Researcher: A tryptophan on a helix is the most distinctive residue of this site on bacterial ribosome modulation factor. The binder is an antibody Fv, numbered sequentially along each chain.

The target sequence is: MSERTPVCTLEELGRLDEAEISEGYRDGNDGLPEPGGNRSESYWHGWRNGAVDGGYREKDEAQAEVARLWVARQREASS

The starting heavy and light chains are: VH: EVQLVESGGGLVQPGGSLRLSCAASGYTFSFSEIHWVRQAPGKGLEWIGGIYPDDDETIFSPKFKGRFTISADTSKNTAYLQMNSLRAEDTAVYYCARLSYILFIFYWGQGTLVTVSS VL: DIQMTQSPSSLSASVGDRVTITCRASSSSSSSYFHWYQQKPGKAPKLLIYSASTLHSGVPSRFSGSRSGTDFTLTISSLQPEDFATYYCQQYYSILTFGQGTKVEIK

This is the structural model for those sequences.
Amino acid sequence: MSERTPVCTLEELGRLDEAEISEGYRDGNDGLPEPGGNRSESYWHGWRNGAVDGGYREKDEAQAEVARLWVARQREASS
Amino acid sequence: EVQLVESGGGLVQPGGSLRLSCAASGYTFSFSEIHWVRQAPGKGLEWIGGIYPDDDETIFSPKFKGRFTISADTSKNTAYLQMNSLRAEDTAVYYCARLSYILFIFYWGQGTLVTVSS
Amino acid sequence: DIQMTQSPSSLSASVGDRVTITCRASSSSSSSYFHWYQQKPGKAPKLLIYSASTLHSGVPSRFSGSRSGTDFTLTISSLQPEDFATYYCQQYYSILTFGQGTKVEIK
């Protein structure tokens, strides 16, 4: 299946392309199958998360950790 | 299928307390934020606050800090909104919603009505 | 002080009309974190458009979203009777904020 290494840090997340994340998110949320190697890491990251939000897959520890870190950074910015 | 179901709404007198529940299914509860948003009759949406159940970290709108508390029980896949010292202006439909962290999209439950009246 | 000013507060239009709703953000934000929700009477809000312009699954193509500067626009190209609803914008910039809503009524 995919050999991709999931994003695990905010630095890694920050290097991704937001437009491709959004496209992947839509496709994952719509239940499209896991993308092949011809799609970018940004698309794949979006797809994984869209699939979780659409109820097609379970969130893994890498997704949970990045989510926690991102939320913490946003909360710090707001305080 | 991801579902959120609110419960615990009802009629309560001013000064009273009420605990709302948000039962979640269809995803790993501890890995998504749960937020509470309310809507007074004929009014807009008002964000209250949220919790990340994995570590119980909460965030609140400044308006609600101190009067309301949010908690979660991962063994029951349930988040709670504890409301104290309720006033008539707290009358609203209360929604729980799951927050997508990557885009900050809300996925909403059906809501539960709280009426604060003598 | 992050604010979103949604306009108009309400409108009435005929079936087939083009309808435009605007949210103006007081501070710059990423289009990725700006969303539109549709709420029908007695129902919870539902995601309509996310990341300013991406239609959620099952949303008819008559809906579209766009951005110009700090102004975000929702357009219904040919209004249908089932589009009677209140529309809310939402953004995340430091905190979560909602527009005050636009009620769309069919003449």

Modeller: Every structure and outcome here comes from computation, and none from an assay.

Researcher: The first step is heavy F31M/Y101M with light S30K/Y92S. Heavy F31 touches target K59 and A64, and heavy Y101 touches N49, V66, A67 and W70. Light S30 hydrogen-bonds to target E18, and light Y92 rests on Q74.

Modeller: The predicted effect is positive, making this the working design. Heavy M31 meets target V52, while heavy M101 fits against N49, D53 and Q63. Light K30 forms a salt bridge with target E18, and light S92 makes a backbone hydrogen bond with W70. Flexible methionines and paired charges may help, but none of the replacements is isolated.

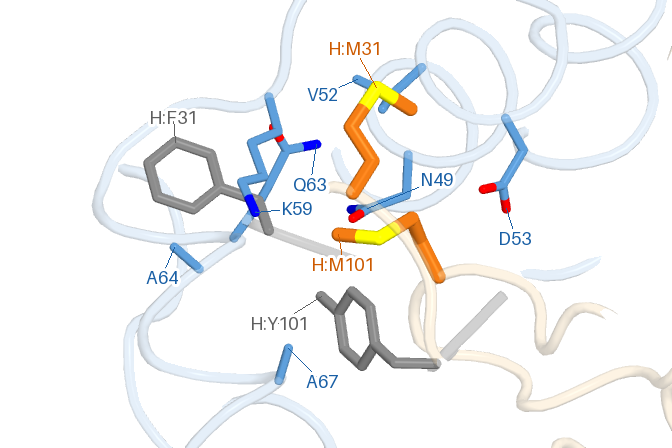
Heavy Y101M/F31M near target N49, V52, D53 and K59, with old side chains gray, new ones orange and target residues blue. These views use one predicted model apiece and draw its polar contacts as dashes; the discussion ignores those that don't recur across predictions.

Researcher: What about heavy S100Y/Y107E? Both old residues graze target Y25, with S100 also near D53 and Y107 near N29.

Modeller: That design is less likely to bind, by the model, and has no reliable pose. A ring at heavy 100 may crowd the CDR-H3 loop, though the added charge could also be responsible.

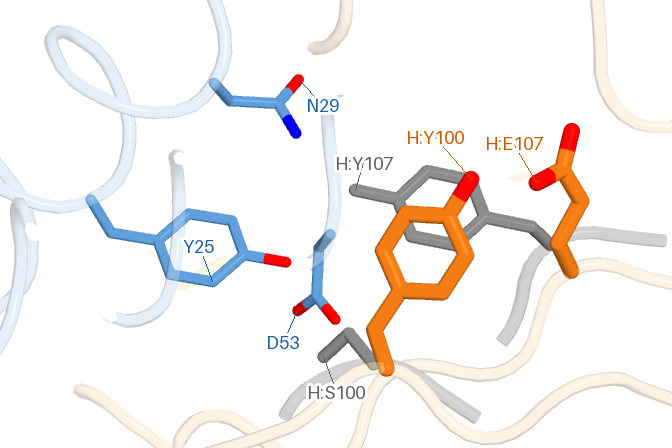
Heavy S100Y/Y107E with target Y25, N29 and D53.

Researcher: Take heavy M31L/M101F/F104Y with light F34L. The methionines hold their contacts around target V52 and D53, heavy F104 lies on W70, and light F34 has no steady partner.

Modeller: The set is computed to be unfavorable. The complex is too uncertain to show which replacement matters.

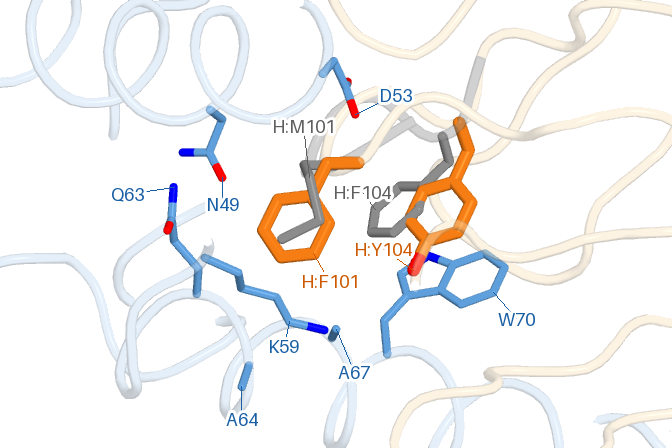
Heavy M101F/F104Y with target N49, D53, Q63 and W70.

Researcher: And heavy S100D with light S31A/Y93I/S94Q? Heavy S100 skims target Y25 and D53, while the light residues make backbone hydrogen bonds with E18, R73 and Q74, respectively.

Modeller: The predicted effect is negative, with no dependable structure. An aspartate beside target D53 could be repelled, but the light replacements cloud that inference.

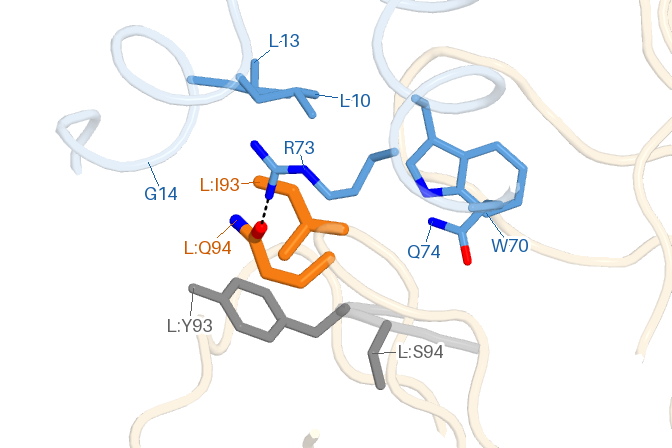
Light Y93I/S94Q with target W70, R73 and Q74.

Researcher: What does heavy D55Q do alone? The aspartate, in CDR-H2, only brushes target R68.

Modeller: By the model, binding is about as likely as before, and the working design stands. Glutamine brushes the same arginine, so the charge seems dispensable here. Light K30 loses its salt bridge with no evident cost.

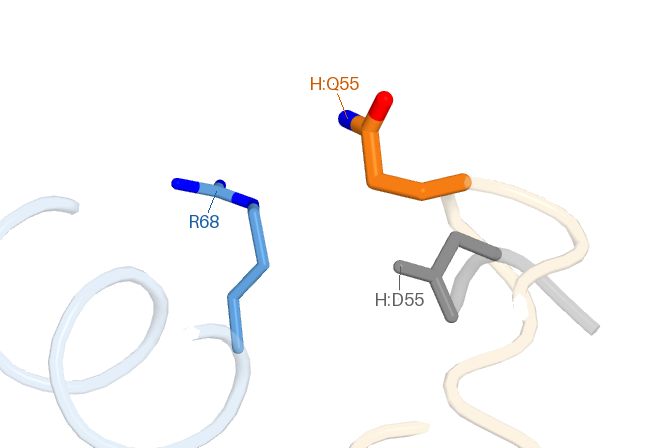
Heavy D55Q beside target R68.

Researcher: Consider light T54K/L96G. T54 leans on target R26, and L96 on W70.

Modeller: The pair is computed to be neutral and is not kept. Light K54 reaches target S22 but sits near the like charge of R26. Glycine gives up W70, and light I95 takes up contact there, perhaps compensating.

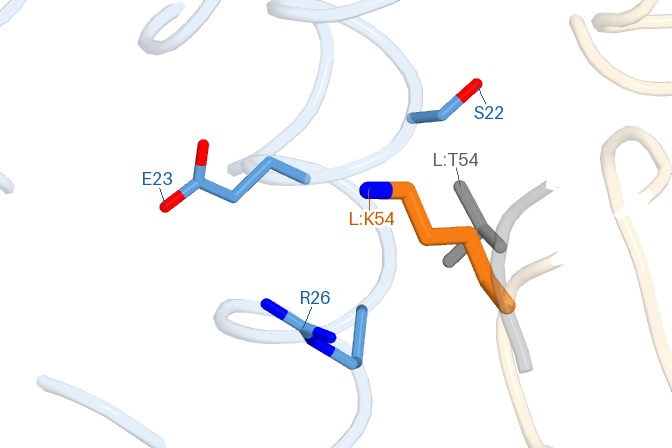
Light T54K with target S22, E23 and R26.

Researcher: How about heavy T28I/M31F/M101F with light S92Y? Heavy T28 has no stable contact, M31 touches target V52, and M101 touches N49, D53 and Q63. Light S92 has its backbone bond with W70.

Modeller: Binding becomes less likely in the model. No trustworthy pose emerges, so the contacts cannot assign blame.

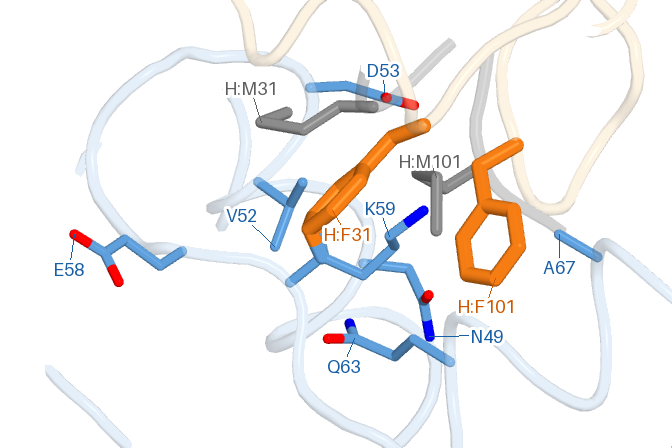
Heavy M101F/M31F with target N49, V52, D53 and K59.

Researcher: Suppose the step is heavy M101F with light K30S. The methionine sits against target N49, D53 and Q63, and the lysine against G14 and E18.

Modeller: That is computed to be unfavorable, and the binder's placement is uncertain. Exchanging a flexible chain for a rigid ring while shortening the lysine may disturb separate footholds at once.

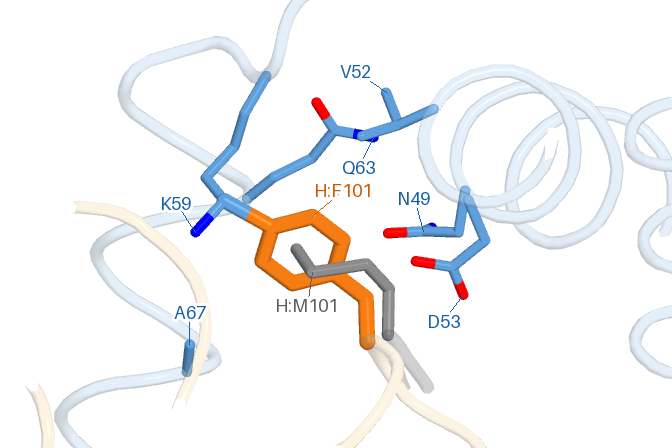
Heavy M101F with target N49, D53 and Q63.

Researcher: What follows from heavy S30N/S100I? S30 just reaches target K59, and S100 grazes Y25 and D53.

Modeller: The predicted effect is negative, without a reliable structure. Heavy 100 has now failed with aromatic, acidic and branched side chains, though always alongside other replacements. Serine may simply suit the loop's shape.

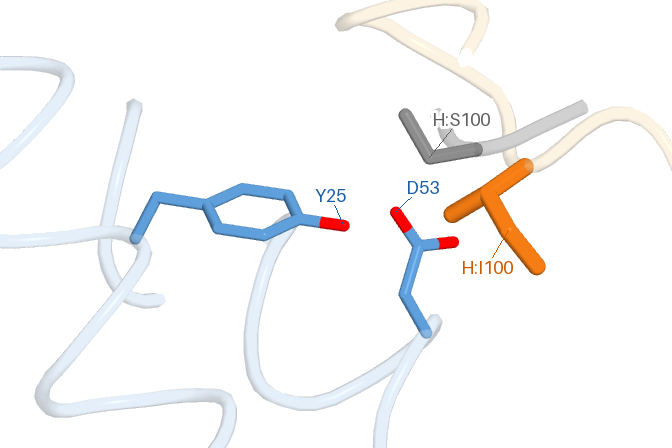
Heavy S100I with target Y25 and D53.

Researcher: Now heavy D54A/M101F. D54 has a salt bridge with target K59, and M101 lies against N49, D53 and Q63.

Modeller: The predicted effect is negligible, so the working design stays. Alanine loses the bridge, and phenylalanine trades target D53 for V66, while heavy D55 gains a bridge to R68. Phenylalanine can therefore be tolerated at heavy 101, apparently depending on what accompanies it.

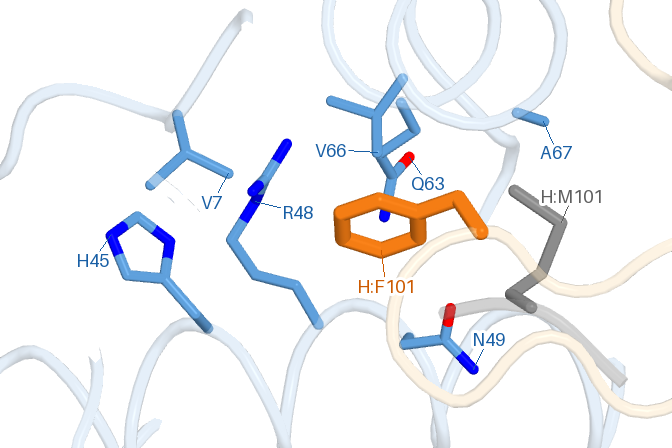
Heavy M101F with target N49, Q63 and V66.

Researcher: What of heavy E57V/T58D? Both engage target R75, E57 through a salt bridge and T58 through a backbone hydrogen bond.

Modeller: This is more likely to bind, by the model, and becomes the working design. Heavy D58 keeps the backbone bond and takes over the salt bridge, while V57 lies against the arginine. Heavy D55 also pairs with target R68. The acid may be better placed at 58, freeing 57 for nonpolar contact.

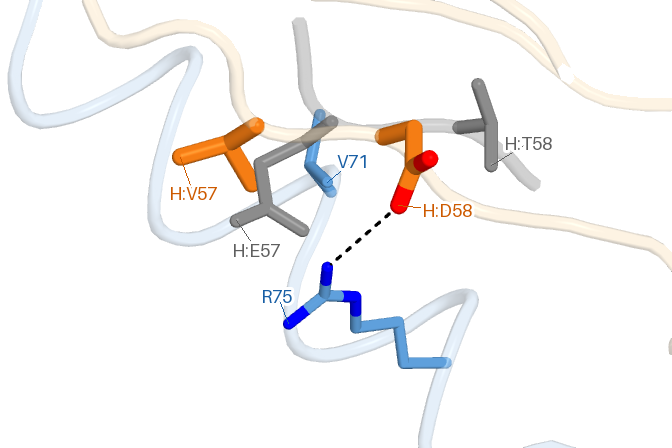
Heavy E57V/T58D with target V71 and R75.

Researcher: And light S94L? The serine, in CDR-L3, has a backbone hydrogen bond with target Q74.

Modeller: It is computed to make little difference and is left out. Leucine preserves that bond and adds contact with target R73. The backbone probably matters more here than the side chain.

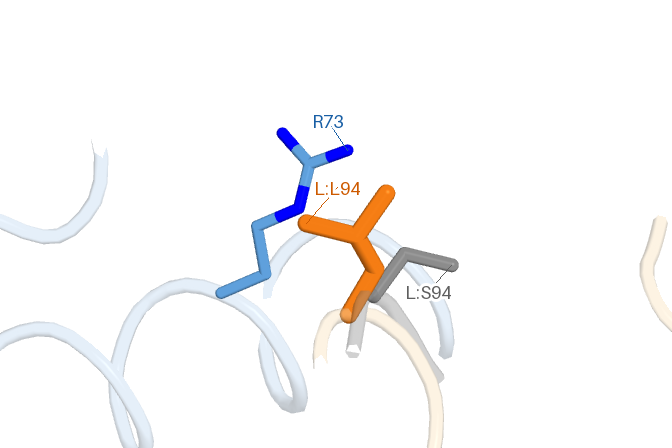
Light S94L beside target R73.

Researcher: Then heavy S32E, where the serine is at the edge of contact with target K59?

Modeller: The model finds it less likely to bind. Glutamate does form a salt bridge with K59, but heavy M101 loses its hold on target N49 and D53. The new pair seems to cost a more useful fit nearby.

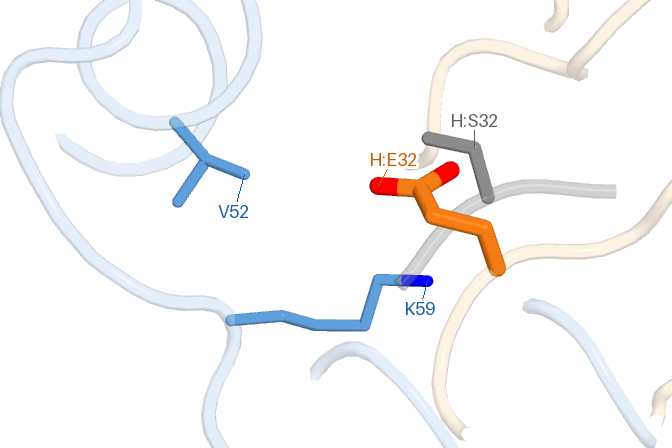
Heavy S32E with target V52 and K59.

Researcher: How does heavy D58T/S100H fare? D58 has the salt bridge and backbone bond with target R75, and S100 lightly touches Y25 and D53.

Modeller: The predicted effect is strongly negative, and no credible pose remains. With valine at heavy 57, neither position now offers R75 an acid. Histidine at heavy 100 may add to the loss.

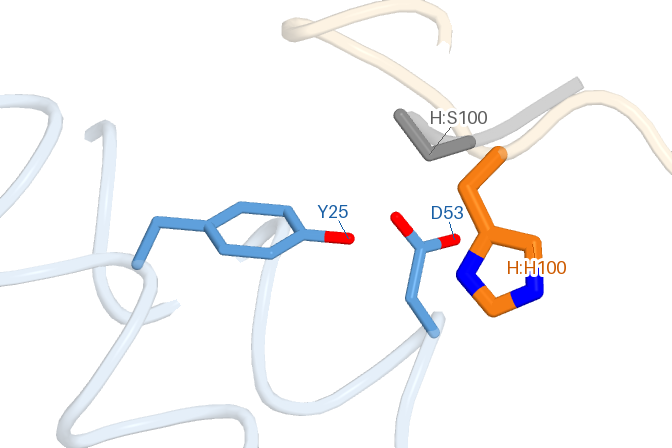
Heavy S100H with target Y25 and D53.

Researcher: What about heavy V57A/S100R? V57 rests on target R75, and S100 hardly meets Y25 and D53.

Modeller: The pair is computed to be unfavorable. Arginine lies against target D53 without forming a salt bridge, and alanine scarcely reaches V71 and R75. Heavy D55 also loses its bridge to R68. Thinner packing or a disturbed CDR-H3 could explain it.

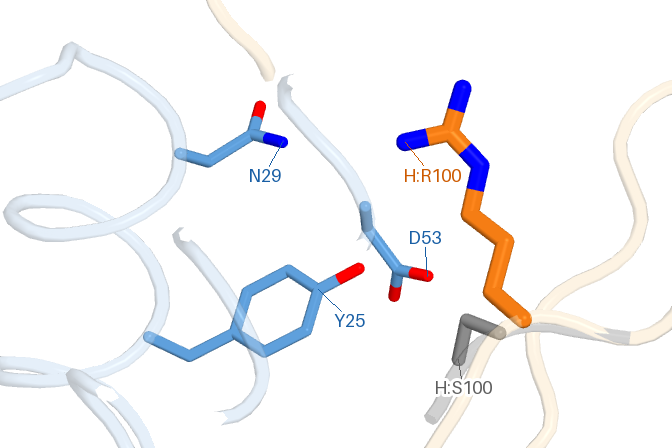
Heavy S100R with target Y25, N29 and D53.

Researcher: Take heavy R98W/L99E. R98 forms a salt bridge with target D53, and L99 sits against W70.

Modeller: By the model, binding is less likely. Heavy W98 touches D53 but cannot balance its charge, E99 has no steady contact, and M101 stops packing against D53. Both replacements plausibly remove chemistry that suits their neighbors.

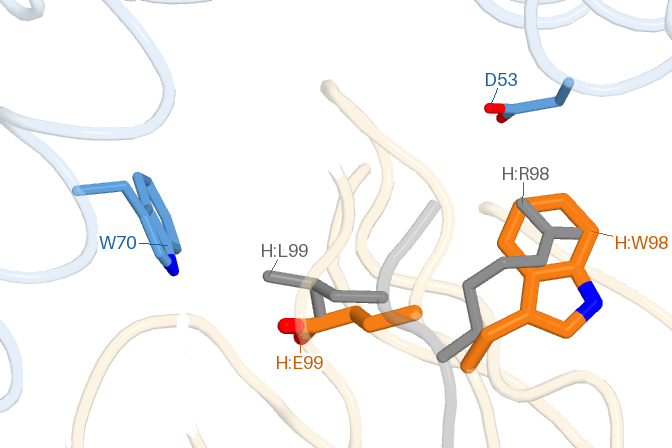
Heavy R98W/L99E with target D53 and W70.

Researcher: And light S92Y by itself? The serine makes a backbone hydrogen bond with target W70.

Modeller: It is computed to be strongly favorable and enters the working design. The tyrosine covers target W70 and Q74, light Y33 joins it on W70, and heavy I102 meets Y25. Aromatic packing around the tryptophan is the likely gain. This restores the starting residue, suggesting that the first step succeeded despite the serine, and that the earlier set containing S92Y suffered from its heavy replacements.

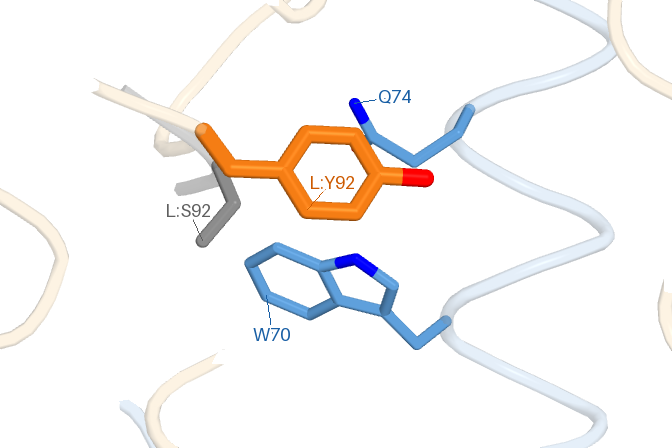
Light S92Y with target W70 and Q74.

Researcher: What happens with heavy D55Q/F106V? D55 now lies against target R68, and F106 has no lasting target contact.

Modeller: The predicted effect is positive, and both are carried forward. Glutamine stays on R68, and valine remains out of contact. Heavy L103 shifts from target Y25 to W70, while heavy F104 meets Y25. Since D55Q alone was neutral in an earlier design, F106V may be helping CDR-H3 settle, but it is never tested separately.

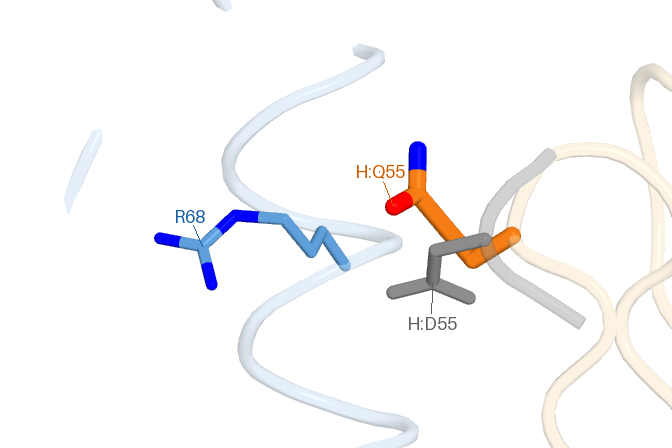
Heavy D55Q next to target R68.

Researcher: Which design comes out best overall?

Modeller: That one, with heavy F31M/D55Q/E57V/T58D/Y101M/F106V and light S30K. By the model, it is far more likely to bind than the start, and its interface is confidently predicted.

Its sequences are: VH: EVQLVESGGGLVQPGGSLRLSCAASGYTFSMSEIHWVRQAPGKGLEWIGGIYPDQDVDIFSPKFKGRFTISADTSKNTAYLQMNSLRAEDTAVYYCARLSMILFIVYWGQGTLVTVSS VL: DIQMTQSPSSLSASVGDRVTITCRASSSSKSSYFHWYQQKPGKAPKLLIYSASTLHSGVPSRFSGSRSGTDFTLTISSLQPEDFATYYCQQYYSILTFGQGTKVEIK

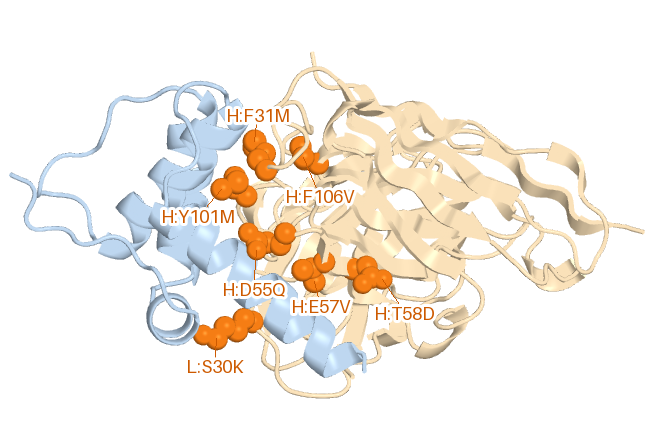
The whole final complex, with the target pale blue, the binder pale orange and side chains that differ from the start as orange spheres.

Researcher: So what does this target want from a binder?

Modeller: The predictions favor aromatic and nonpolar cover on target W70, most clearly from tyrosine at light 92, supported by light Y33 and heavy L103. Target Y25 takes similar cover from heavy I102 and F104. Around target N49, V52 and D53, the favored design has flexible methionines at heavy 31 and 101, with arginine at heavy 98 balancing D53. Target R75 suits an acid at heavy 58, beside a valine at 57. Light residues 30 to 32 hold target E18 through packing and hydrogen bonds.

The predictions argue against shrinking light 92 to serine or stripping the charged partners from target D53 and R75. They also favor keeping serine at heavy 100, although every alternative comes with other replacements. Finally, they discourage glutamate at heavy 32, where a new salt bridge appears to displace better contacts.